# Designing a nanobody against a DCC family oxidoreductase

The target is a thiol-disulfide oxidoreductase DCC family protein from Pseudonocardia.

Target sequence: MTPPTTGVLVFDGRCGFCTRTVGWLRLLDRDARVTTLPYQQAGAPEKAGSTAAACADEVHFAAGGRTVTGAAAVNAALGVALRTDLPERVYSRTAPLQDRVYAWAARHRGRLPGTTPWCERYPELCAASSRTTEP

Starting nanobody, numbered sequentially: QVQLVESGGGLVQAGDSLRLSCAASGRTDGIFLMGWFRQAPGKERERVASIYIGTGYTDYADSVKGRFTISRDNAKRTLYLQMNTLKPEDTAVYYCAAIDSGMDSYWGQGTQVTVSS

Computed backbone of the complex, before any changes:
Amino acid sequence: MTPPTTGVLVFDGRCGFCTRTVGWLRLLDRDARVTTLPYQQAGAPEKAGSTAAACADEVHFAAGGRTVTGAAAVNAALGVALRTDLPERVYSRTAPLQDRVYAWAARHRGRLPGTTPWCERYPELCAASSRTTEP
Amino acid sequence: QVQLVESGGGLVQAGDSLRLSCAASGRTDGIFLMGWFRQAPGKERERVASIYIGTGYTDYADSVKGRFTISRDNAKRTLYLQMNTLKPEDTAVYYCAAIDSGMDSYWGQGTQVTVSS
Repeated sequence: MTPPTTGVLVFDGRCGFCTRTVGWLRLLDRDARVTTLPYQQAGAPEKAGSTAAACADEVHFAAGGRTVTGAAAVNAALGVALRTDLPERVYSRTAPLQDRVYAWAARHRGRLPGTTPWCERYPELCAASSRTTEP
Repeated sequence: QVQLVESGGGLVQAGDSLRLSCAASGRTDGIFLMGWFRQAPGKERERVASIYIGTGYTDYADSVKGRFTISRDNAKRTLYLQMNTLKPEDTAVYYCAAIDSGMDSYWGQGTQVTVSS
């Protein structure tokens, strides 16, 4: 399967582990082909054809008119970033293992080592479009 | 190190248009996200518009949708904000910002936009 040219990855912006992992993906994405959005940003879950609740459970990657989630999404995003279908081919041979590892990591992501969550570091990017400083 | 310099602010009447510019210099090769933010007196700084470098994905605050347009000129490394149908509530200091792949942020010193009724 030929990887799409661009895609949108929707992640948990209040998760430090998730934020760190997305940061690594951005470094590998030398041609800037993957847009990364926290699901807490207005409109972001809809870009992946999903809901905020579904995006809170697992990462979503939308490209080429299709959306995949979880470990499949990680490998699809890597494929777009690296311009190769190799990550998806590896995933197809190892999916049961990768899905189990992903599910465990997703359940425990609040305890996994990470960095400052995206929404904590850049709260302006995750808030609703307007806010006030006074009650 | 990246330096951002805003220009184009000023005093205008309600209903007028204004175009802000943000010139980026330095090591810009890692910048993946740029945007415009504003802060009115007594209020928290808020996102106005953002654009992902490379994919071109744009996002806007609800208060400016349909009135403001963010764009960039990669050759000149310049970010623009076209502000149409300005309202007094758009009065603020407008800041240009960029985020690199290492999660460092860079901010300009701001340009004042004042919209009188």

All structures and binding outcomes here are computed predictions, not measurements.

## The CDR2 and CDR3 loops

What happens when the binder takes Tyr52 to Arg, Met103 to Trp and Ser105 to Ala? The design scores far below the starting sequence, which remains the reference. Originally, Tyr52 lies against the target's Thr35–Leu37 strand, Met103 rests on its Trp118, Arg121 and Tyr122, and Ser105 grazes that tyrosine. The variant has no reliable modelled placement. Added charge at 52 or bulk at 103 could be responsible, but neither is isolated.

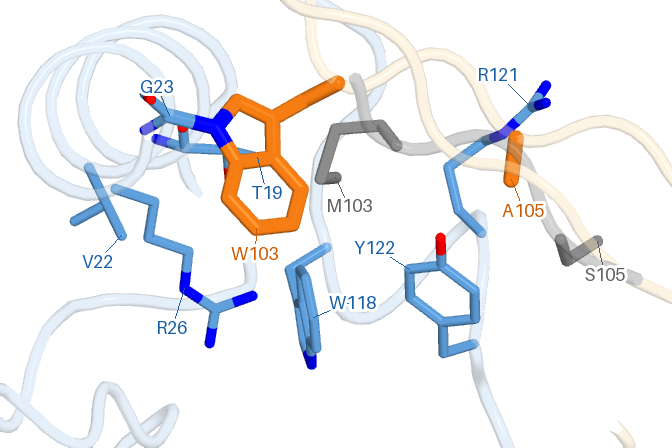
Met103 to Trp and Ser105 to Ala (old side chains gray, new orange), with target residues including Trp118, Arg121 and Tyr122 in blue. Here and below, any dashes link polar atoms that lie close in one sampled model; the text goes by what most predictions agree on, which may be fewer bonds.

How does the binder fare with Thr55 to Asp? This substitution is predicted to weaken binding greatly. The CDR2 threonine hydrogen-bonds to target Thr35 and leans on target Arg33. Aspartate might seem a natural partner for that arginine, yet no convincing complex forms, suggesting that a small, neutral hydroxyl group fits better.

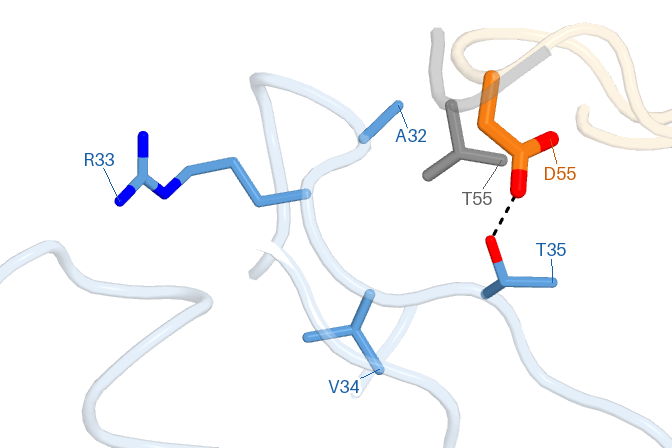
Thr55 to Asp beside target Ala32, Arg33, Val34 and Thr35.

What about Leu33 to Phe in CDR1, with Ser101 to Gly and Met103 to Tyr in CDR3? This is a better predicted binder and becomes the reference. Tyr103 keeps methionine's contacts and also reaches target Thr19 and Gly23, hydrogen-bonding to their backbone, plausibly through the hydroxyl that methionine lacks. Position 33 switches from target Trp118 to Leu125, Gly101 gives up serine's faint contacts, and binder Tyr52 stops packing against target Thr36. Tyrosine's bridge between helices may explain the gain, though the credit belongs to the trio.

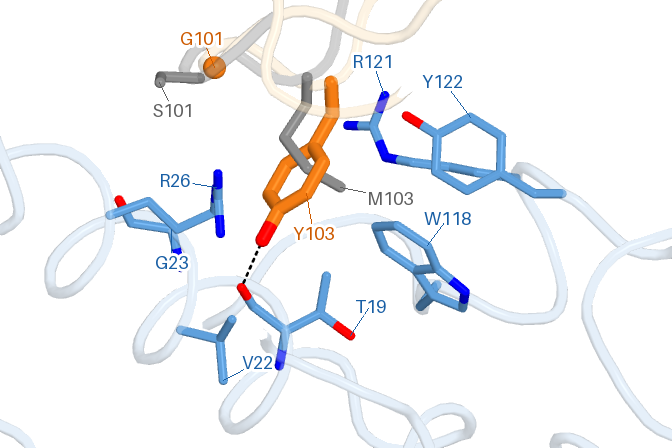
Met103 to Tyr and Ser101 to Gly near target Thr19, Gly23, Trp118 and Tyr122.

Does Asp104 to Ser in CDR3 make a difference? The design scores about level with the reference, so Asp104 stays. Either residue only brushes target Tyr122, which probably explains why removing the charge matters so little.

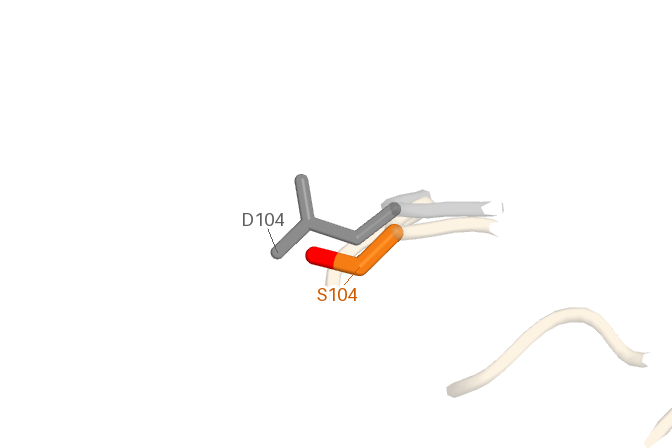
Asp104 to Ser, with no target residue close enough to draw.

How do the binder substitutions Thr55 to Met, Tyr103 to Leu and Asp104 to Ile combine? They make a much poorer predicted binder, with no dependable pose. Methionine cannot replace threonine's hydroxyl at target Thr35, and leucine's side chain cannot hydrogen-bond to target Thr19 or Gly23. Either loss could contribute.

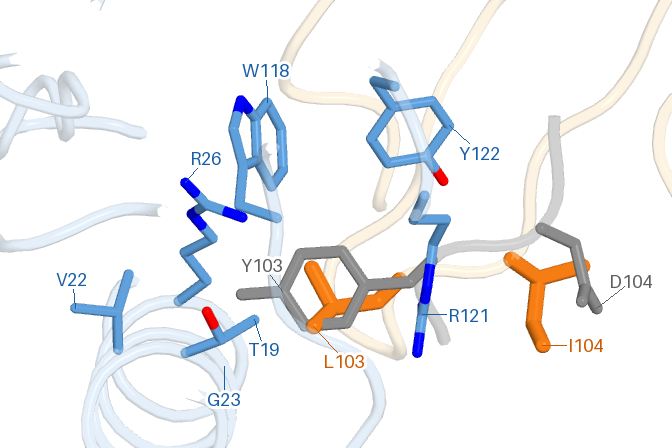
Tyr103 to Leu and Asp104 to Ile near target Thr19, Gly23, Arg121 and Tyr122.

## Beside the target's Trp118 and Tyr122

What does Ile99 to Val do in CDR3? It is predicted to weaken binding sharply. Isoleucine nestles against the aromatic rings of target Trp118 and Tyr122. Valine is just one carbon smaller, yet the binder can no longer be placed with confidence, perhaps because that carbon completes the hydrophobic fit.

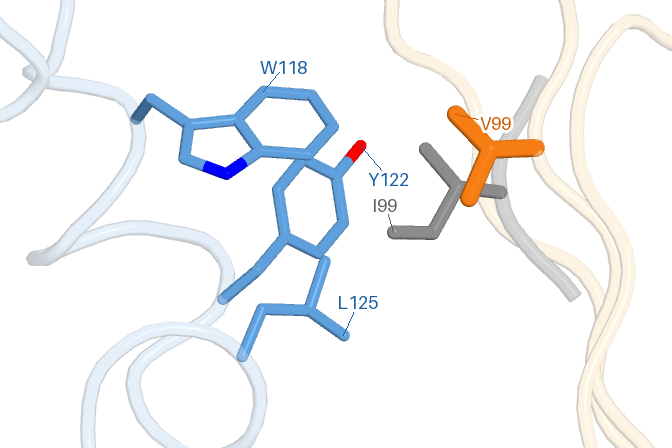
Ile99 to Val beside target Trp118, Tyr122 and Leu125.

And Ile99 to Leu? This design scores far below the reference too, and its pose is uncertain. Leucine matches isoleucine in size and hydrophobicity but branches farther from the backbone. Together, the two designs suggest that the target's rings select for shape as well as volume.

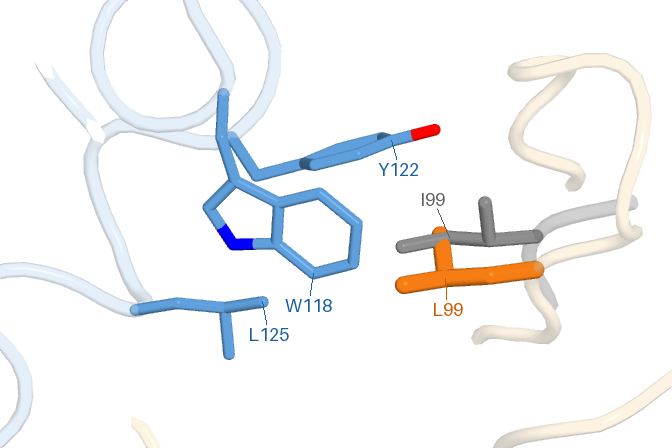
Ile99 to Leu beside target Trp118, Tyr122 and Leu125.

## CDR2 along the target's strand and loop

Where do Thr55 to Asp, Tyr57 to Ile and Tyr103 to Met leave the binder? It scores far below the reference, without a credible docking position. The substitutions remove the hydroxyl bonded to target Thr35, the ring lying on target Thr35, Leu37 and Lys47, and the reach to target Thr19 and Gly23. Asp55 was already damaging alone, so the others' share is unclear.

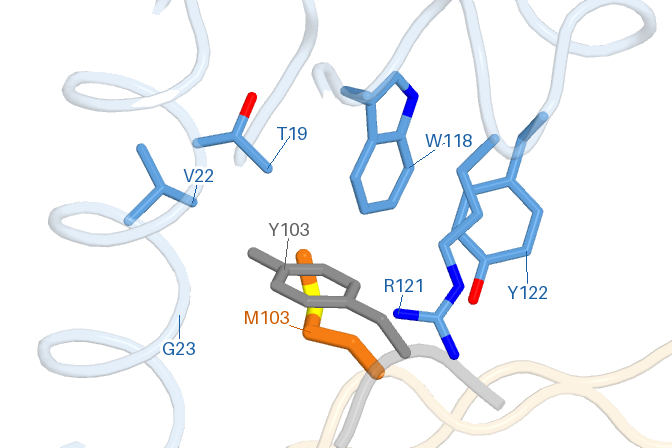
Tyr103 to Met among target Thr19, Gly23, Trp118, Arg121 and Tyr122.

What comes of Asp59 to Pro in CDR2? It is predicted to strengthen binding and is carried into the reference. Aspartate hydrogen-bonds to target Gln41, whereas proline hardly reaches it. Meanwhile, binder Ile53 gains contact with target Ala32, and binder Tyr103 loses its packing against target Tyr122. These contacts do not clearly explain the improvement, although proline may stiffen the backbone in a useful shape.

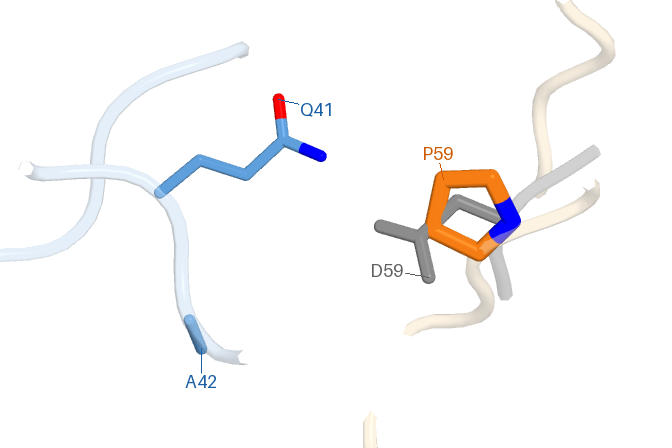
Asp59 to Pro beside target Gln41 and Ala42.

How does the binder respond to Tyr57 to Ile, Tyr103 to Phe and Asp104 to Tyr? Predicted binding is much weaker, and no trustworthy complex emerges. Phe103 lacks the hydroxyl for bonding to target Thr19 and Gly23, Ile57 offers no flat ring to target Leu37 and Lys47, and Tyr104 adds bulk at the rim. Their effects cannot be separated.

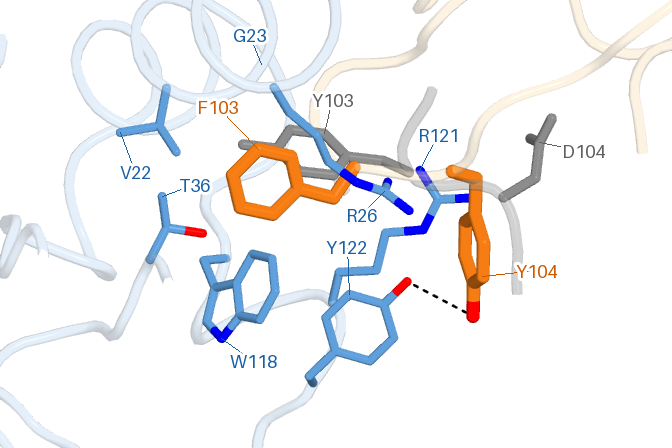
Tyr103 to Phe and Asp104 to Tyr near target Gly23, Arg26, Trp118 and Arg121.

What if the binder carries Phe33 to Ser, Tyr52 to Thr and Tyr57 to Glu? It becomes a far poorer predicted binder, with its placement unresolved. In the reference, Phe33 covers target Leu125 and both tyrosines lie on target Leu37. Smaller polar or charged groups would probably cover these hydrophobic side chains less well.

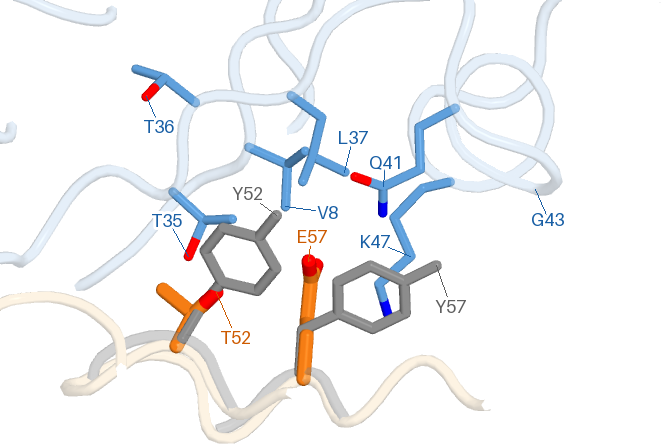
Tyr57 to Glu and Tyr52 to Thr, laid onto the reference pose near target Thr35, Leu37, Gln41 and Lys47.

What is the effect of Thr55 to Asp, Tyr57 to Ile and Asp104 to Tyr in the binder? The design scores far below the reference and finds no clear pose. It alters the residues facing target Thr6, Thr35, Leu37 and Lys47, along with a marginal CDR3 contact. Every design containing Asp55 has fared badly, making it the leading suspect.

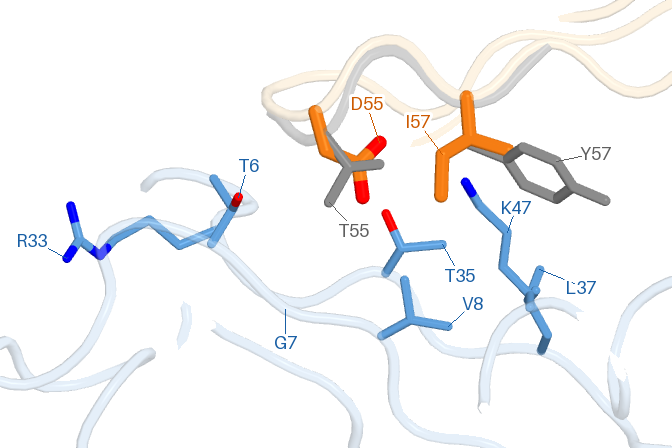
Thr55 to Asp and Tyr57 to Ile, laid onto the reference pose near target Thr6, Thr35, Leu37 and Lys47.

## Around the target's Arg26 and Lys47

What follows from Phe32 to Gly in CDR1? Binding is predicted to weaken greatly, and the model cannot settle on a complex. Phenylalanine lies against target Arg26 and Trp118, both good partners for an aromatic ring. Glycine removes that surface and may also loosen the loop.

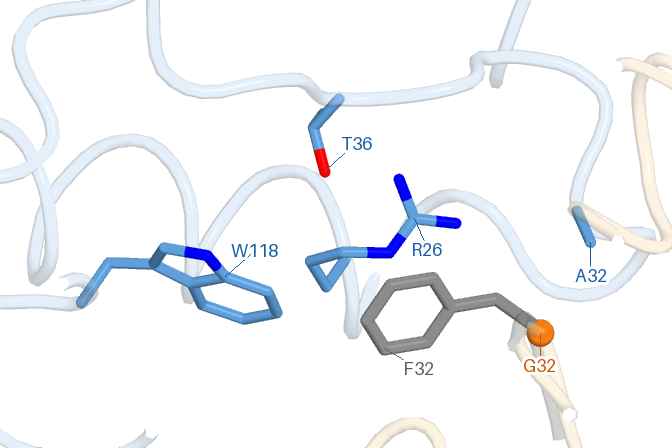
Phe32 to Gly, laid onto the reference pose near target Arg26 and Trp118.

How does Gly101 to Ala in CDR3 compare? It scores far below the reference, with no secure placement. Glycine only skims target Gly23, Arg26 and Leu27, so lost contacts do not explain this. The larger serine was accommodated in the starting design, so any need for glycine's compactness or flexibility probably depends on the substitutions made since.

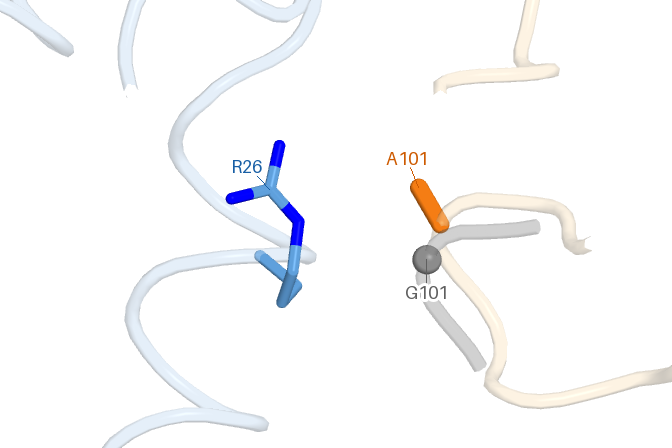
Gly101 to Ala, laid onto the reference pose near target Arg26.

What does Tyr57 to His do in CDR2? It gives a much poorer predicted binder whose pose is in doubt. Histidine retains a ring, but a smaller, more polar one, which may not span target Leu37 and Lys47 as tyrosine does.

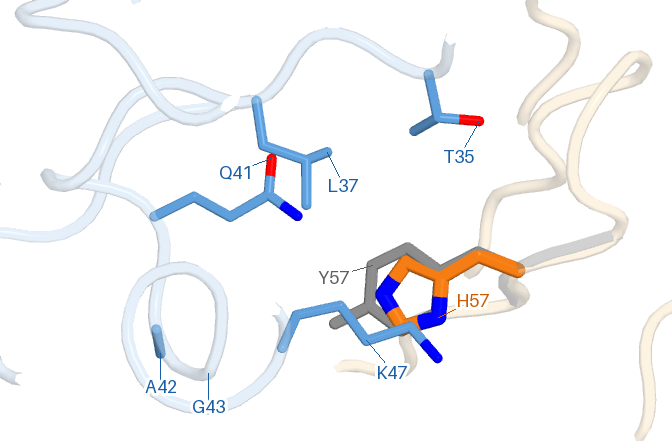
Tyr57 to His, laid onto the reference pose near target Leu37, Gln41 and Lys47.

## The whole interface

The best design carries Leu33 to Phe, Asp59 to Pro, Ser101 to Gly and Met103 to Tyr. It scores far above the starting nanobody, and its interface is modelled with moderate confidence.

Final sequence: QVQLVESGGGLVQAGDSLRLSCAASGRTDGIFFMGWFRQAPGKERERVASIYIGTGYTPYADSVKGRFTISRDNAKRTLYLQMNTLKPEDTAVYYCAAIDGGYDSYWGQGTQVTVSS

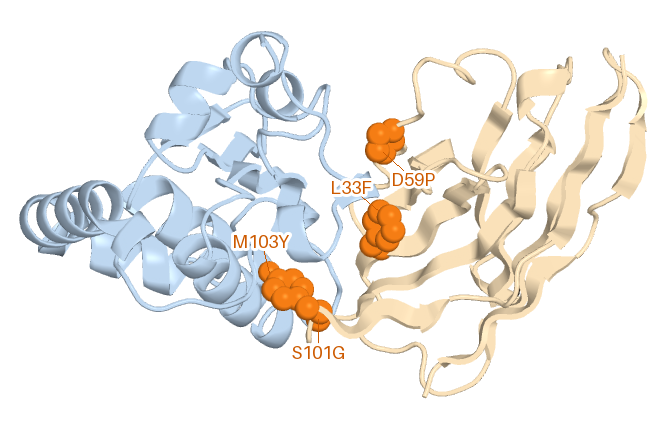
The final complex, with the target pale blue, the binder pale orange and the substituted side chains as orange spheres.

The predictions favor aromatic coverage and closely matched shapes. Single substitutions make the clearest case for binder Phe32 against target Arg26 and Trp118, binder Ile99 against target Trp118 and Tyr122, and binder Tyr57 across target Leu37 and Lys47. They also favor a neutral Thr55 bonded to target Thr35 and, in this binder, Pro59 and Gly101, possibly for backbone shape.

Support comes only from combinations for binder Phe33 on target Leu125, binder Tyr52 on target Thr35, Leu37 and Gln41, and binder Tyr103 linking the target's helices. The framework's Phe37, Arg45 and Arg47 are untested but meet target Glu124 or Leu125, with Arg45 forming a salt bridge to the glutamate.

On the binder, the predictions argue against shrinking the contacting rings, placing aspartate at 55, or assuming that a conservative substitution at 99 or 101 is harmless.